The target is a DUF86 domain-containing protein from Methylocystaceae. The site addressed here is a mostly helical surface bordered by a loop, and the binder is an antibody Fv made up of VH and VL.

Target sequence: MRRKTPLAPVGHMLESAVLALSYVEGMSKDDFVADRRTRQAVVMNLLIIGEMAGRLARDHNEFCAKYPDAPWLKMTSMRNRIAHGYFELDLDIVWDTVNYSLPELIAFLEPIHKELLRQDSRC

Starting design: VH: EVQLVESGGGLVQPGGSLRLSCAASGFTFSDYYIHWVRQAPGKGLEWVARIDPEVDDTRYADSVKGRFTISADTSKNTAYLQMNSLRAEDTAVYYCARSESFGIPMRSNLDYWGQGTLVTVSS VL: DIQMTQSPSSLSASVGDRVTITCRASQDLYRGRITKLAWYQQKPGKAPKLLIYWADKLQSGVPSRFSGSGSGTDFTLTISSLQPEDFATYYCQQSVETPFTFGQGTKVEIK

Backbone model:
């Protein structure tokens, strides 16, 4: 029976971050505010990031402890805020998160994901 | 309107204790980090501590670790700074300030500040 | 810890002058797509006020005569045409890592 690893949740977080960033490519903030479909797609990917961070914190505590500077609990909280307060979300904050926070998250996750892939291929 | 109101400053002898309060209004308290920043008379700004009220994540400057404790009561929209073992060099105006903490908190822009409360540590 | 050094410590200028203040960080402040550098204005007896965030973004409600520039470790705050109300001390701050350190400040005085 194959042992569960943080590979899948980390991979899903990275994929969702890349997708959300790609959806706003070439947009102004005014374009984003006016585009309901893009807003909904972006927010769904932020929700996925938060859900996966929650799974990592719950199921892979030792992995999360290796990266204490990463905001695992705060990302988990983001999932809850989106799920329970979607219509109260500040679109300026969502826009800034996608354009400015996600690139930092991607840069943080990419080397971790690559290492997890390397470990999985040896098994 | 966003407001941060500090209180609890005063005159205290070396080795004494004080508890500062930062009462917040006009925004969703759990969406923001609350910071304490101090300024000694005629000197520059020194960051002291911050708290994420939603997940109780705290950080401290080395100069105050072990002596100061930041806390928050989300039911009262209030942050606190418990200052123990006070020293003359702790004499300063203490400001509270906020920064956005939604989701992926890669931001520490202190966009609103209180008026400050004076702490004087003197024999 | 990341150290922040401002220059000059003080300056005198006339209303209408172009004023520049520099800030140097002991490490690169760039993370992802942003530079984690902010500028604050503080008038005597008042709390600091955010002017510029992420090195070059103007905070809402701040006059457009204020601008920020720079990258990596070297940053500049510019006031394109100094006004009487710009009499203040200016601080840069890094937000890459705790402790979120400030520069020592630059006092701007009117001649």
């Amino acid at each position: 029976m194959r042992r569960k690893t943080p590979l899948a949740p980390v991979g899903h977080m990275l994929e969702s971050a890349v997708l959300a960033l790609s959806y706003v490519e070439g947009m102004s903030k005014d374009d984003f505010v006016a585009d309901r479909r893009t807003r909904q797609a972006v927010v769904m990917n932020l929700l996925i990031i938060g859900e996966m961070a929650g799974r990592l914190a719950r199921d892979h505590n030792e992995f999360c402890a290796k990266y204490p500077d990463a905001p695992w609990l705060k990302m988990t909280s983001m999932r809850n805020r989106i799920a329970h307060g979607y219509f109260e979300l500040d679109l300026d904050i969502v826009w800034d998160t996608v354009n400015y926070s996600l690139p930092e998250l991607i840069a943080f996750l990419e080397p971790i994901h690559k290492e997890l892939l390397r470990q999985d291929s040896r098994c | 309107e966003v407001q941060l109101v500090e209180s609890g400053g005063g005159l205290v002898q070396p080795g004494g204790s004080l508890r500062l309060s930062c009462a917040a209004s006009g925004f969703t308290f759990s969406d923001y980090y609350i910071h304490w920043v101090r300024q000694a008379p005629g000197k520059g700004l020194e960051w002291v501590a911050r708290i994420d009220p939603e997940v109780d994540d705290t950080r401290y400057a080395d100069s105050v670790k072990g002596r100061f404790t930041i806390s928050a009561d989300t039911s009262k929209n209030t942050a606190y700074l418990q200052m123990n073992s006070l020293r003359a060099e702790d004499t300063a105006v203490y400001y509270c300030a906020r920064s956005e903490s939604f989701g992926i908190p890669m931001r520490s822009n202190l966009d609103y500040w209180g008026q400050g409360t004076l702490v004087t540590v003197s024999s | 810890d990341i150290q922040m050094t401002q220059s000059p410590s003080s300056l005198s200028a006339s209303v209408g002058d172009r004023v520049t203040i520099t800030c140097r960080a002991s490490q690169d402040l760039y993370r992802g797509r942003i530079t984690k550098l902010a500028w604050y204005q503080q008038k005597p007896g008042k709390a600091p006020k955010l002017l510029i965030y992420w090195a070059d973004k103007l905070q809402s409600g701040v006059p457009s005569r204020f601008s920020g520039s720079g990258s990596g470790t070297d940053f500049t705050l510019t006031i394109s045409s100094l006004q009487p109300e710009d009499f203040a001390t200016y601080y840069c701050q890094q937000s890459v890592e705790t402790p979120f350190t400030f520069g020592q400040g630059t006092k701007v005085e009117i001649k």

Numbering is sequential along each chain and follows no antibody scheme. Binder residues carry the prefix VH or VL, and residues without one belong to the target. Every structure and outcome below is computed, with each verdict resting on a predicted interface and none on an experiment.

In the starting model, CDR-H3 lays VH F102, VH I104 and VH P105 across a largely nonpolar patch that includes P71, M75, M78, I93 and L105. Charged pairs surround it: VH D31, VH D52 and VH E54 engage the basic residues K74 and R81, while VL K36 pairs with E104. Each variant is made from the running best, initially this design, and compared with it.

The first variant combines VH D31F, VL G32F and VL R33K, and is strongly disfavored by the calculation. Beforehand, VH D31 forms a salt bridge with R81, VL G32 grazes P103 and E104, and VL R33 rests against L21 and P103. The variant cannot be placed reliably on the target, so its new contacts are unknown. It removes a charge and adds two bulky rings, but no single substitution can be blamed.

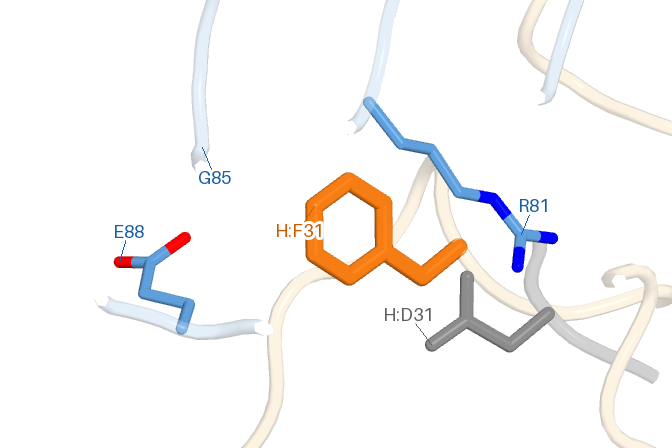
VH D31F is shown near R81, G85 and E88, with the old side chain in gray, the new one in orange and target residues in blue. Dashes in these pictures mark polar contacts in a single prediction; a bond that most other predictions lack is treated as absent in the text.

VL I34P, in CDR-L1, is predicted to destabilize the complex. The isoleucine only brushes Y100, and the proline makes similarly faint contact with Y100 and E104. Elsewhere, VH R107 gains a salt bridge with D96 and VL R33 settles against E104, so the contacts do not explain the loss. Proline may restrict the loop backbone unfavorably.

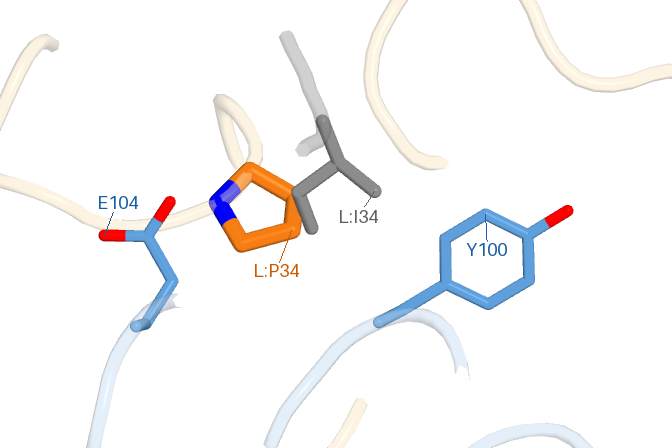
VL I34P is shown with Y100 and E104 of the target.

VH D31N, in CDR-H1, leaves the predicted stability essentially unchanged. The salt bridge with R81 becomes a hydrogen bond to the same residue. A neutral amide of similar size can still accept a bond from arginine, which suggests that a full charge is unnecessary here. The starting design remains the running best.

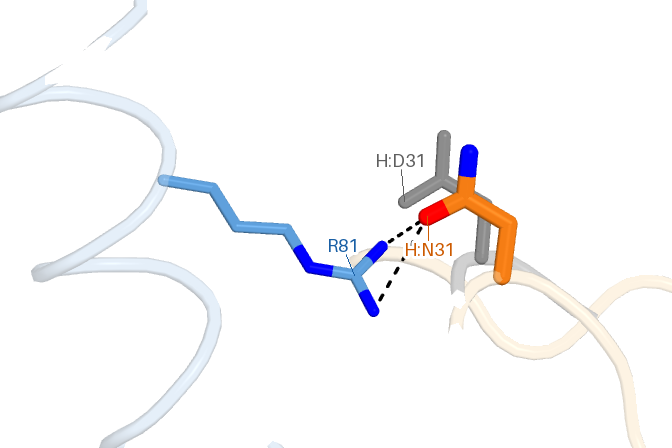
VH D31N is shown beside R81 of the target.

The calculation strongly favors VH M106F, in CDR-H3, and this variant becomes the running best. Methionine lies against E104 alone, whereas phenylalanine reaches P71, S101, E104 and L105. The broad, rigid ring probably fills the space between the target's loop and helix better than a slender, flexible chain does. VL R33 also gains hydrogen bonds to the side chain and backbone of N99.

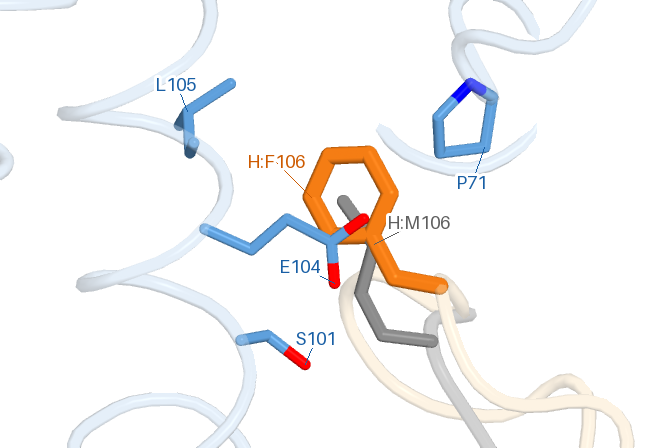
VH M106F is shown among P71, S101, E104 and L105.

VH G103D, in the same loop, is predicted to stabilize the complex and is carried forward. Glycine makes only glancing contact with K74, M78, I93 and T97, while aspartate sits against M78 and forms a salt bridge with R81. VH D31 gives up its own bridge to R81, and hydrogen bonds to P68 and K74 disappear, but VL K36 and VL T98 gain packing against E104 and D69, respectively. The benefit may come from placing a side chain in underused space.

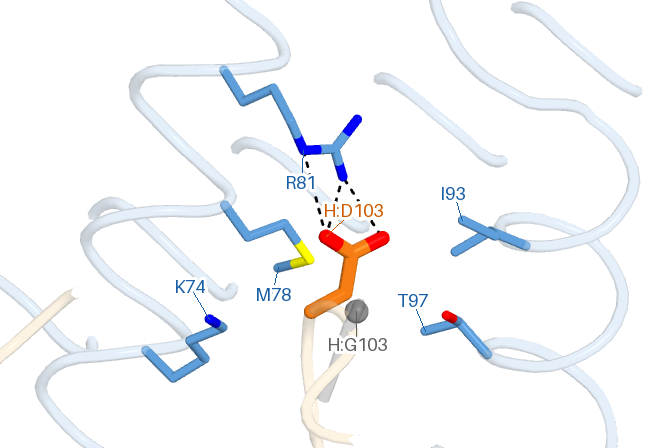
VH G103D is shown with K74, M78, R81, I93 and T97.

With VH F102Y, the complex is predicted to be greatly destabilized. The ring keeps its contact with I93 and adds one with R81. Hydrogen bonds rearrange elsewhere, and VH F106 loses its packing against S101. The added hydroxyl may shift the seating of CDR-H3, although these mixed changes do not clearly account for so large a penalty.

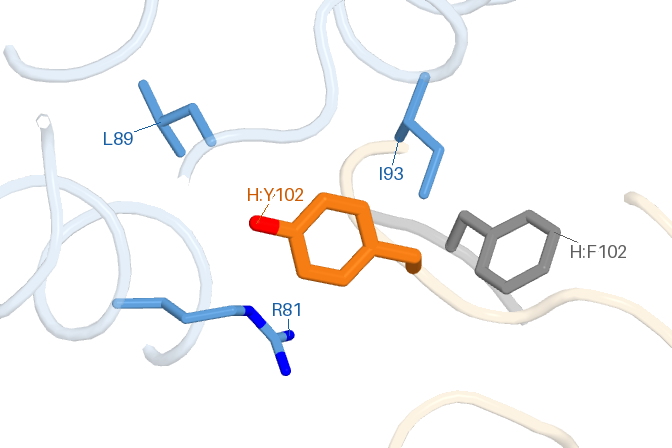
VH F102Y is shown near R81, L89 and I93.

VH S30D is also strongly disfavored by the calculation. The serine's backbone donates or accepts a hydrogen bond with K74, whereas the aspartate scarcely reaches that lysine. VH R59 gains a bond to the backbone of P68, and VH F106 again parts from S101. Since the lost bond involves the main chain, a displaced loop is a plausible cause.

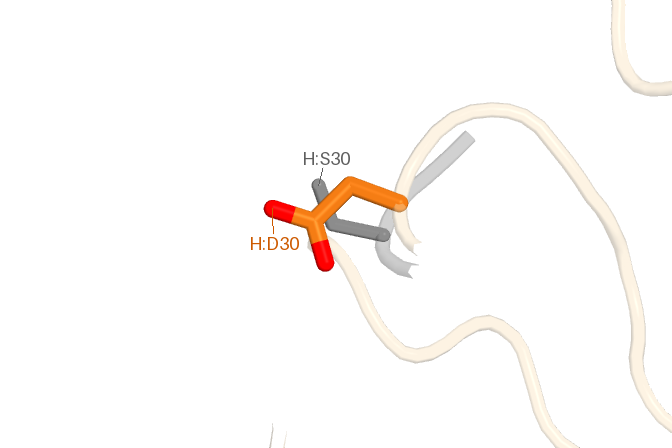
VH S30D is shown with no target residue close enough to be drawn.

Together, VH F102Y, VH D103L and VL E97Y are about neutral in the calculation, and the running best stands. VH L103 gives up the salt bridge with R81 but extends its packing from M78 to I93, V94 and T97, while VH D31 resumes pairing with R81. VH Y102 touches R81 and I93. VL Y97 lies against D69, which the glutamate hardly met, and VH R59 loses its bridge to that residue. Because VH F102Y is costly alone, the other two substitutions appear to compensate for it.

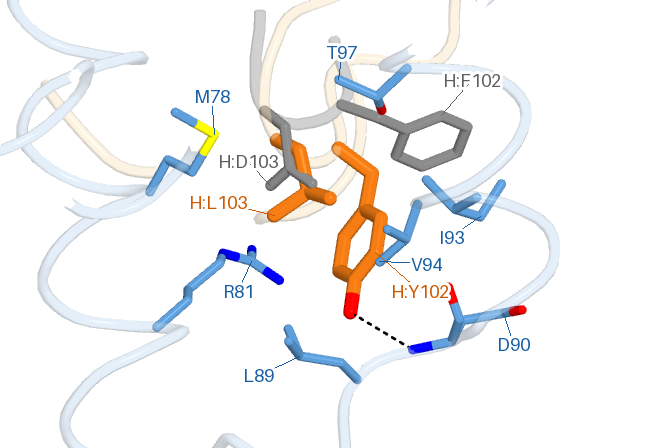
VH D103L and VH F102Y are shown with target residues including M78, R81, I93, V94 and T97.

The combination of VH D103G, VH F106L and VH R107D is predicted to destabilize the complex severely. Returning to glycine removes that position's bridge to R81 and its packing against M78. VH L106 still meets P71, S101 and E104 but falls short of L105. VH R107 lies loosely by D96 and Y100, and its acidic replacement makes no lasting contact. Undoing one favorable substitution and altering another probably both contribute, but the three effects cannot be separated.

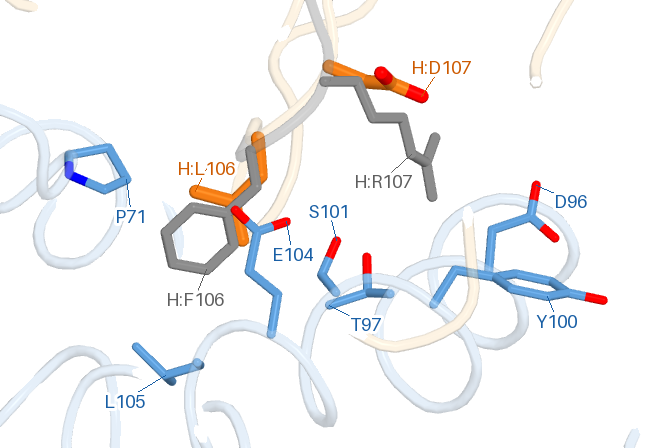
VH F106L and VH R107D are shown with target residues including P71, D96, Y100, S101, E104 and L105.

The calculation heavily disfavors VH P105G. Proline fits against P71 and K74, while glycine retains only a trace of contact with P71. Nearby, VH D103 leaves M78 and R81 for T97 and S101, and VH S30 loses its backbone bond to K74. The proline ring probably both supplies a packing surface and holds CDR-H3 in shape.

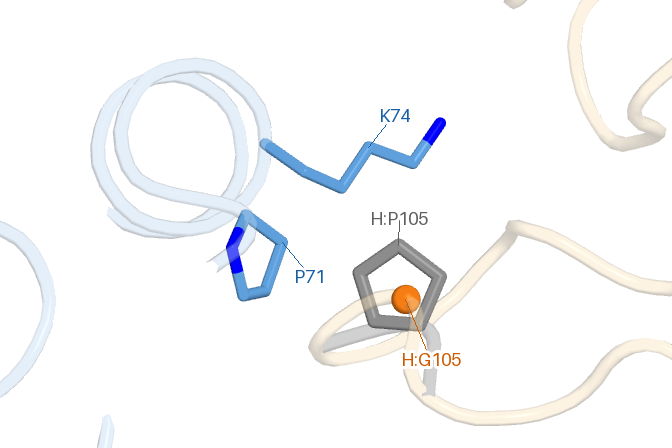
VH P105G is shown with P71 and K74.

A large destabilization is predicted for VH S101D. A backbone hydrogen bond to K74 gives way to a salt bridge with the same lysine. However, VH S30 also loses its backbone bond to K74, and VL T98 loses packing and a backbone bond at D69. K74 already has acidic partners in VH D52 and VH E54, so another carboxylate may crowd the group and cost more than it adds.

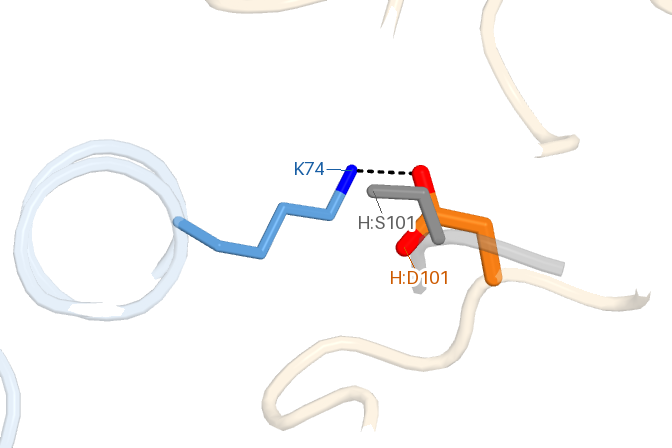
VH S101D is shown beside K74 of the target.

VL K36Y is strongly disfavored by the calculation. The lysine lies along E104 and forms a salt bridge with it, and the tyrosine variant yields no dependable model of the complex. Losing the positive charge is a likely cause, though the bulk of the ring could also matter.

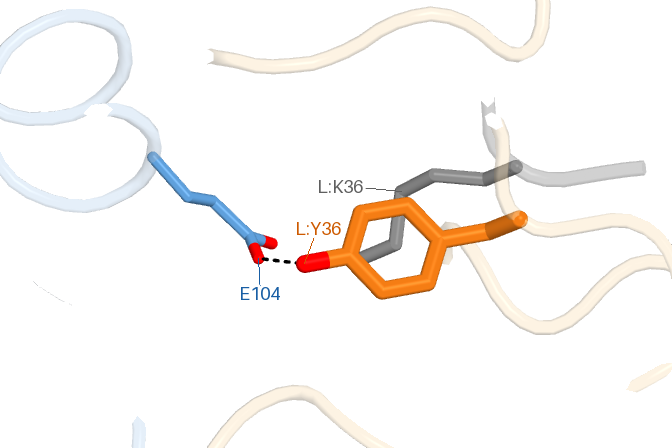
VL K36Y is shown with E104 of the target.

VH F106N is likewise predicted to destabilize the complex greatly. Phenylalanine spans P71, S101, E104 and L105, but with asparagine the placement of the Fv becomes uncertain. A small polar amide is presumably a poor substitute for that nonpolar surface, in keeping with the ring's advantage over methionine.

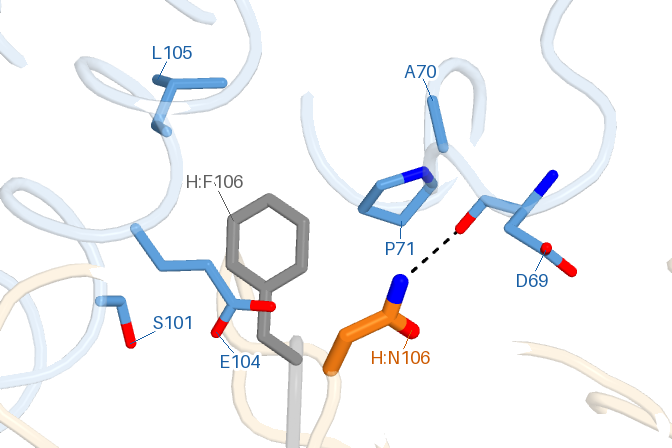
VH F106N is shown with target residues including P71, S101, E104 and L105.

The variant carrying VH S30D, VH D103L and VL E97Y is favored by the calculation and becomes the running best. Leucine again nestles among M78, I93, V94 and T97, and the salt bridge with R81 passes back to VH D31. VL Y97 rests against D69, replacing a carboxylate near a like charge, although VL T98 loses its backbone bond there. VH D30 now keeps the backbone bond to K74 that it lost when introduced alone, so its effect seems to depend on context. Fuller nonpolar packing with R81 still paired is a reasonable explanation, but the gain belongs to the three substitutions together.

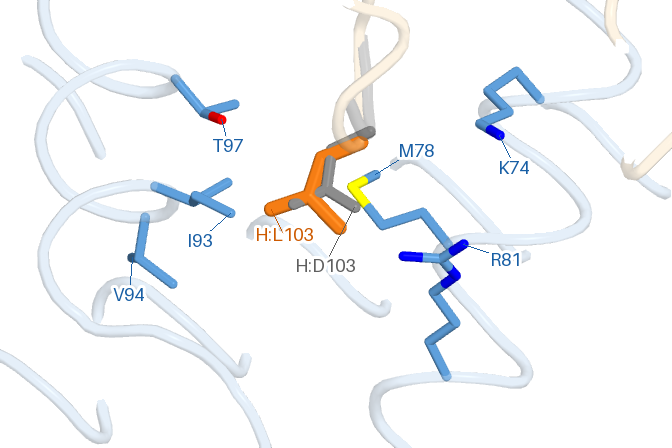
VH D103L is shown with K74, M78, R81, I93, V94 and T97.

On this new background, VH P105G is again predicted to be strongly destabilizing. Firm contact with P71 and K74 fades to a light touch. VH F102 and VH L103 find additional neighbors, but the backbone hydrogen bonds from VH S101 to K74 and from VH I104 to the target's S101 are lost. The same result in two settings supports a role for proline in organizing the loop.

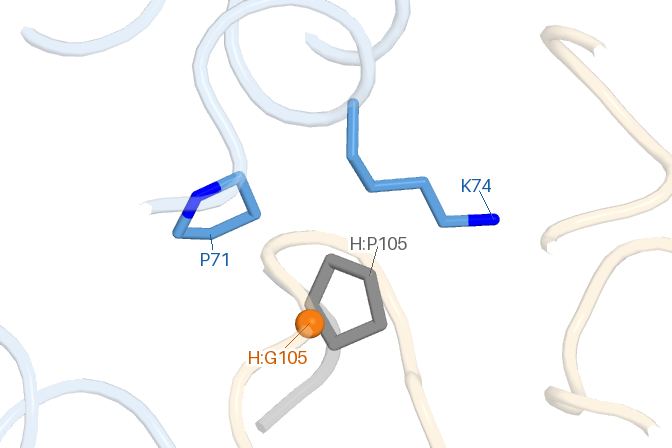
VH P105G is shown next to P71 and K74.

VH L103I is sharply disfavored by the calculation. Isoleucine keeps M78 and T97 but loses the leucine's contacts with I93 and V94. In addition, VH I104 comes away from M78, VH P105 from K74 and VH R59 from P68. Leucine and isoleucine are isomers, so shape is the likely cause: branching next to the backbone may hinder both the side chain's reach and the fit of its neighbors.

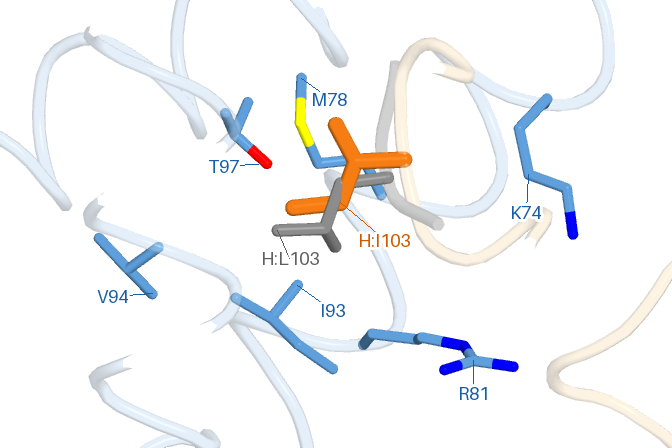
VH L103I is shown with K74, M78, R81, I93, V94 and T97.

The best design overall carries VH S30D, VH G103L, VH M106F and VL E97Y. The calculation strongly favors it over the starting design, and its interface is predicted with confidence.

Final design: VH: EVQLVESGGGLVQPGGSLRLSCAASGFTFDDYYIHWVRQAPGKGLEWVARIDPEVDDTRYADSVKGRFTISADTSKNTAYLQMNSLRAEDTAVYYCARSESFLIPFRSNLDYWGQGTLVTVSS VL: DIQMTQSPSSLSASVGDRVTITCRASQDLYRGRITKLAWYQQKPGKAPKLLIYWADKLQSGVPSRFSGSGSGTDFTLTISSLQPEDFATYYCQQSVYTPFTFGQGTKVEIK

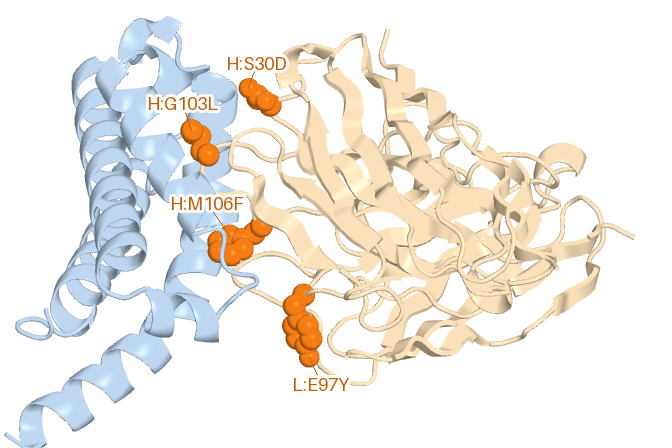
The whole final complex is shown with the target in pale blue, the binder in pale orange and the side chains that differ from the start as orange spheres.

Against this target, the predictions favor a nonpolar, firmly shaped CDR-H3. The clearest preferences are for phenylalanine at VH 106, between P71 and L105, and proline at VH 105, against P71 and K74. At VH 103, aspartate improves on glycine, and the best combination has leucine reaching M78, I93, V94 and T97. Phenylalanine is preferred to tyrosine at VH 102, beside I93. VH I104, which is never varied, completes the modelled core against M75, M78, T97 and S101.

Around that core, the favored designs offer acidic side chains at VH 52 and VH 54 to the basic patch of K74 and R81, and a lysine at VL 36 to E104. VH 31 accepts either aspartate or asparagine opposite R81 in the starting design. Tyrosine at VL 97 and aspartate at VH 30 are supported only in combination, and the latter is strongly disfavored alone. The predictions argue against glycine at VH 105, a small polar residue at VH 106, isoleucine at VH 103, proline at VL 34, tyrosine at VL 36, and another acid at VH 101, even though it makes a new salt bridge.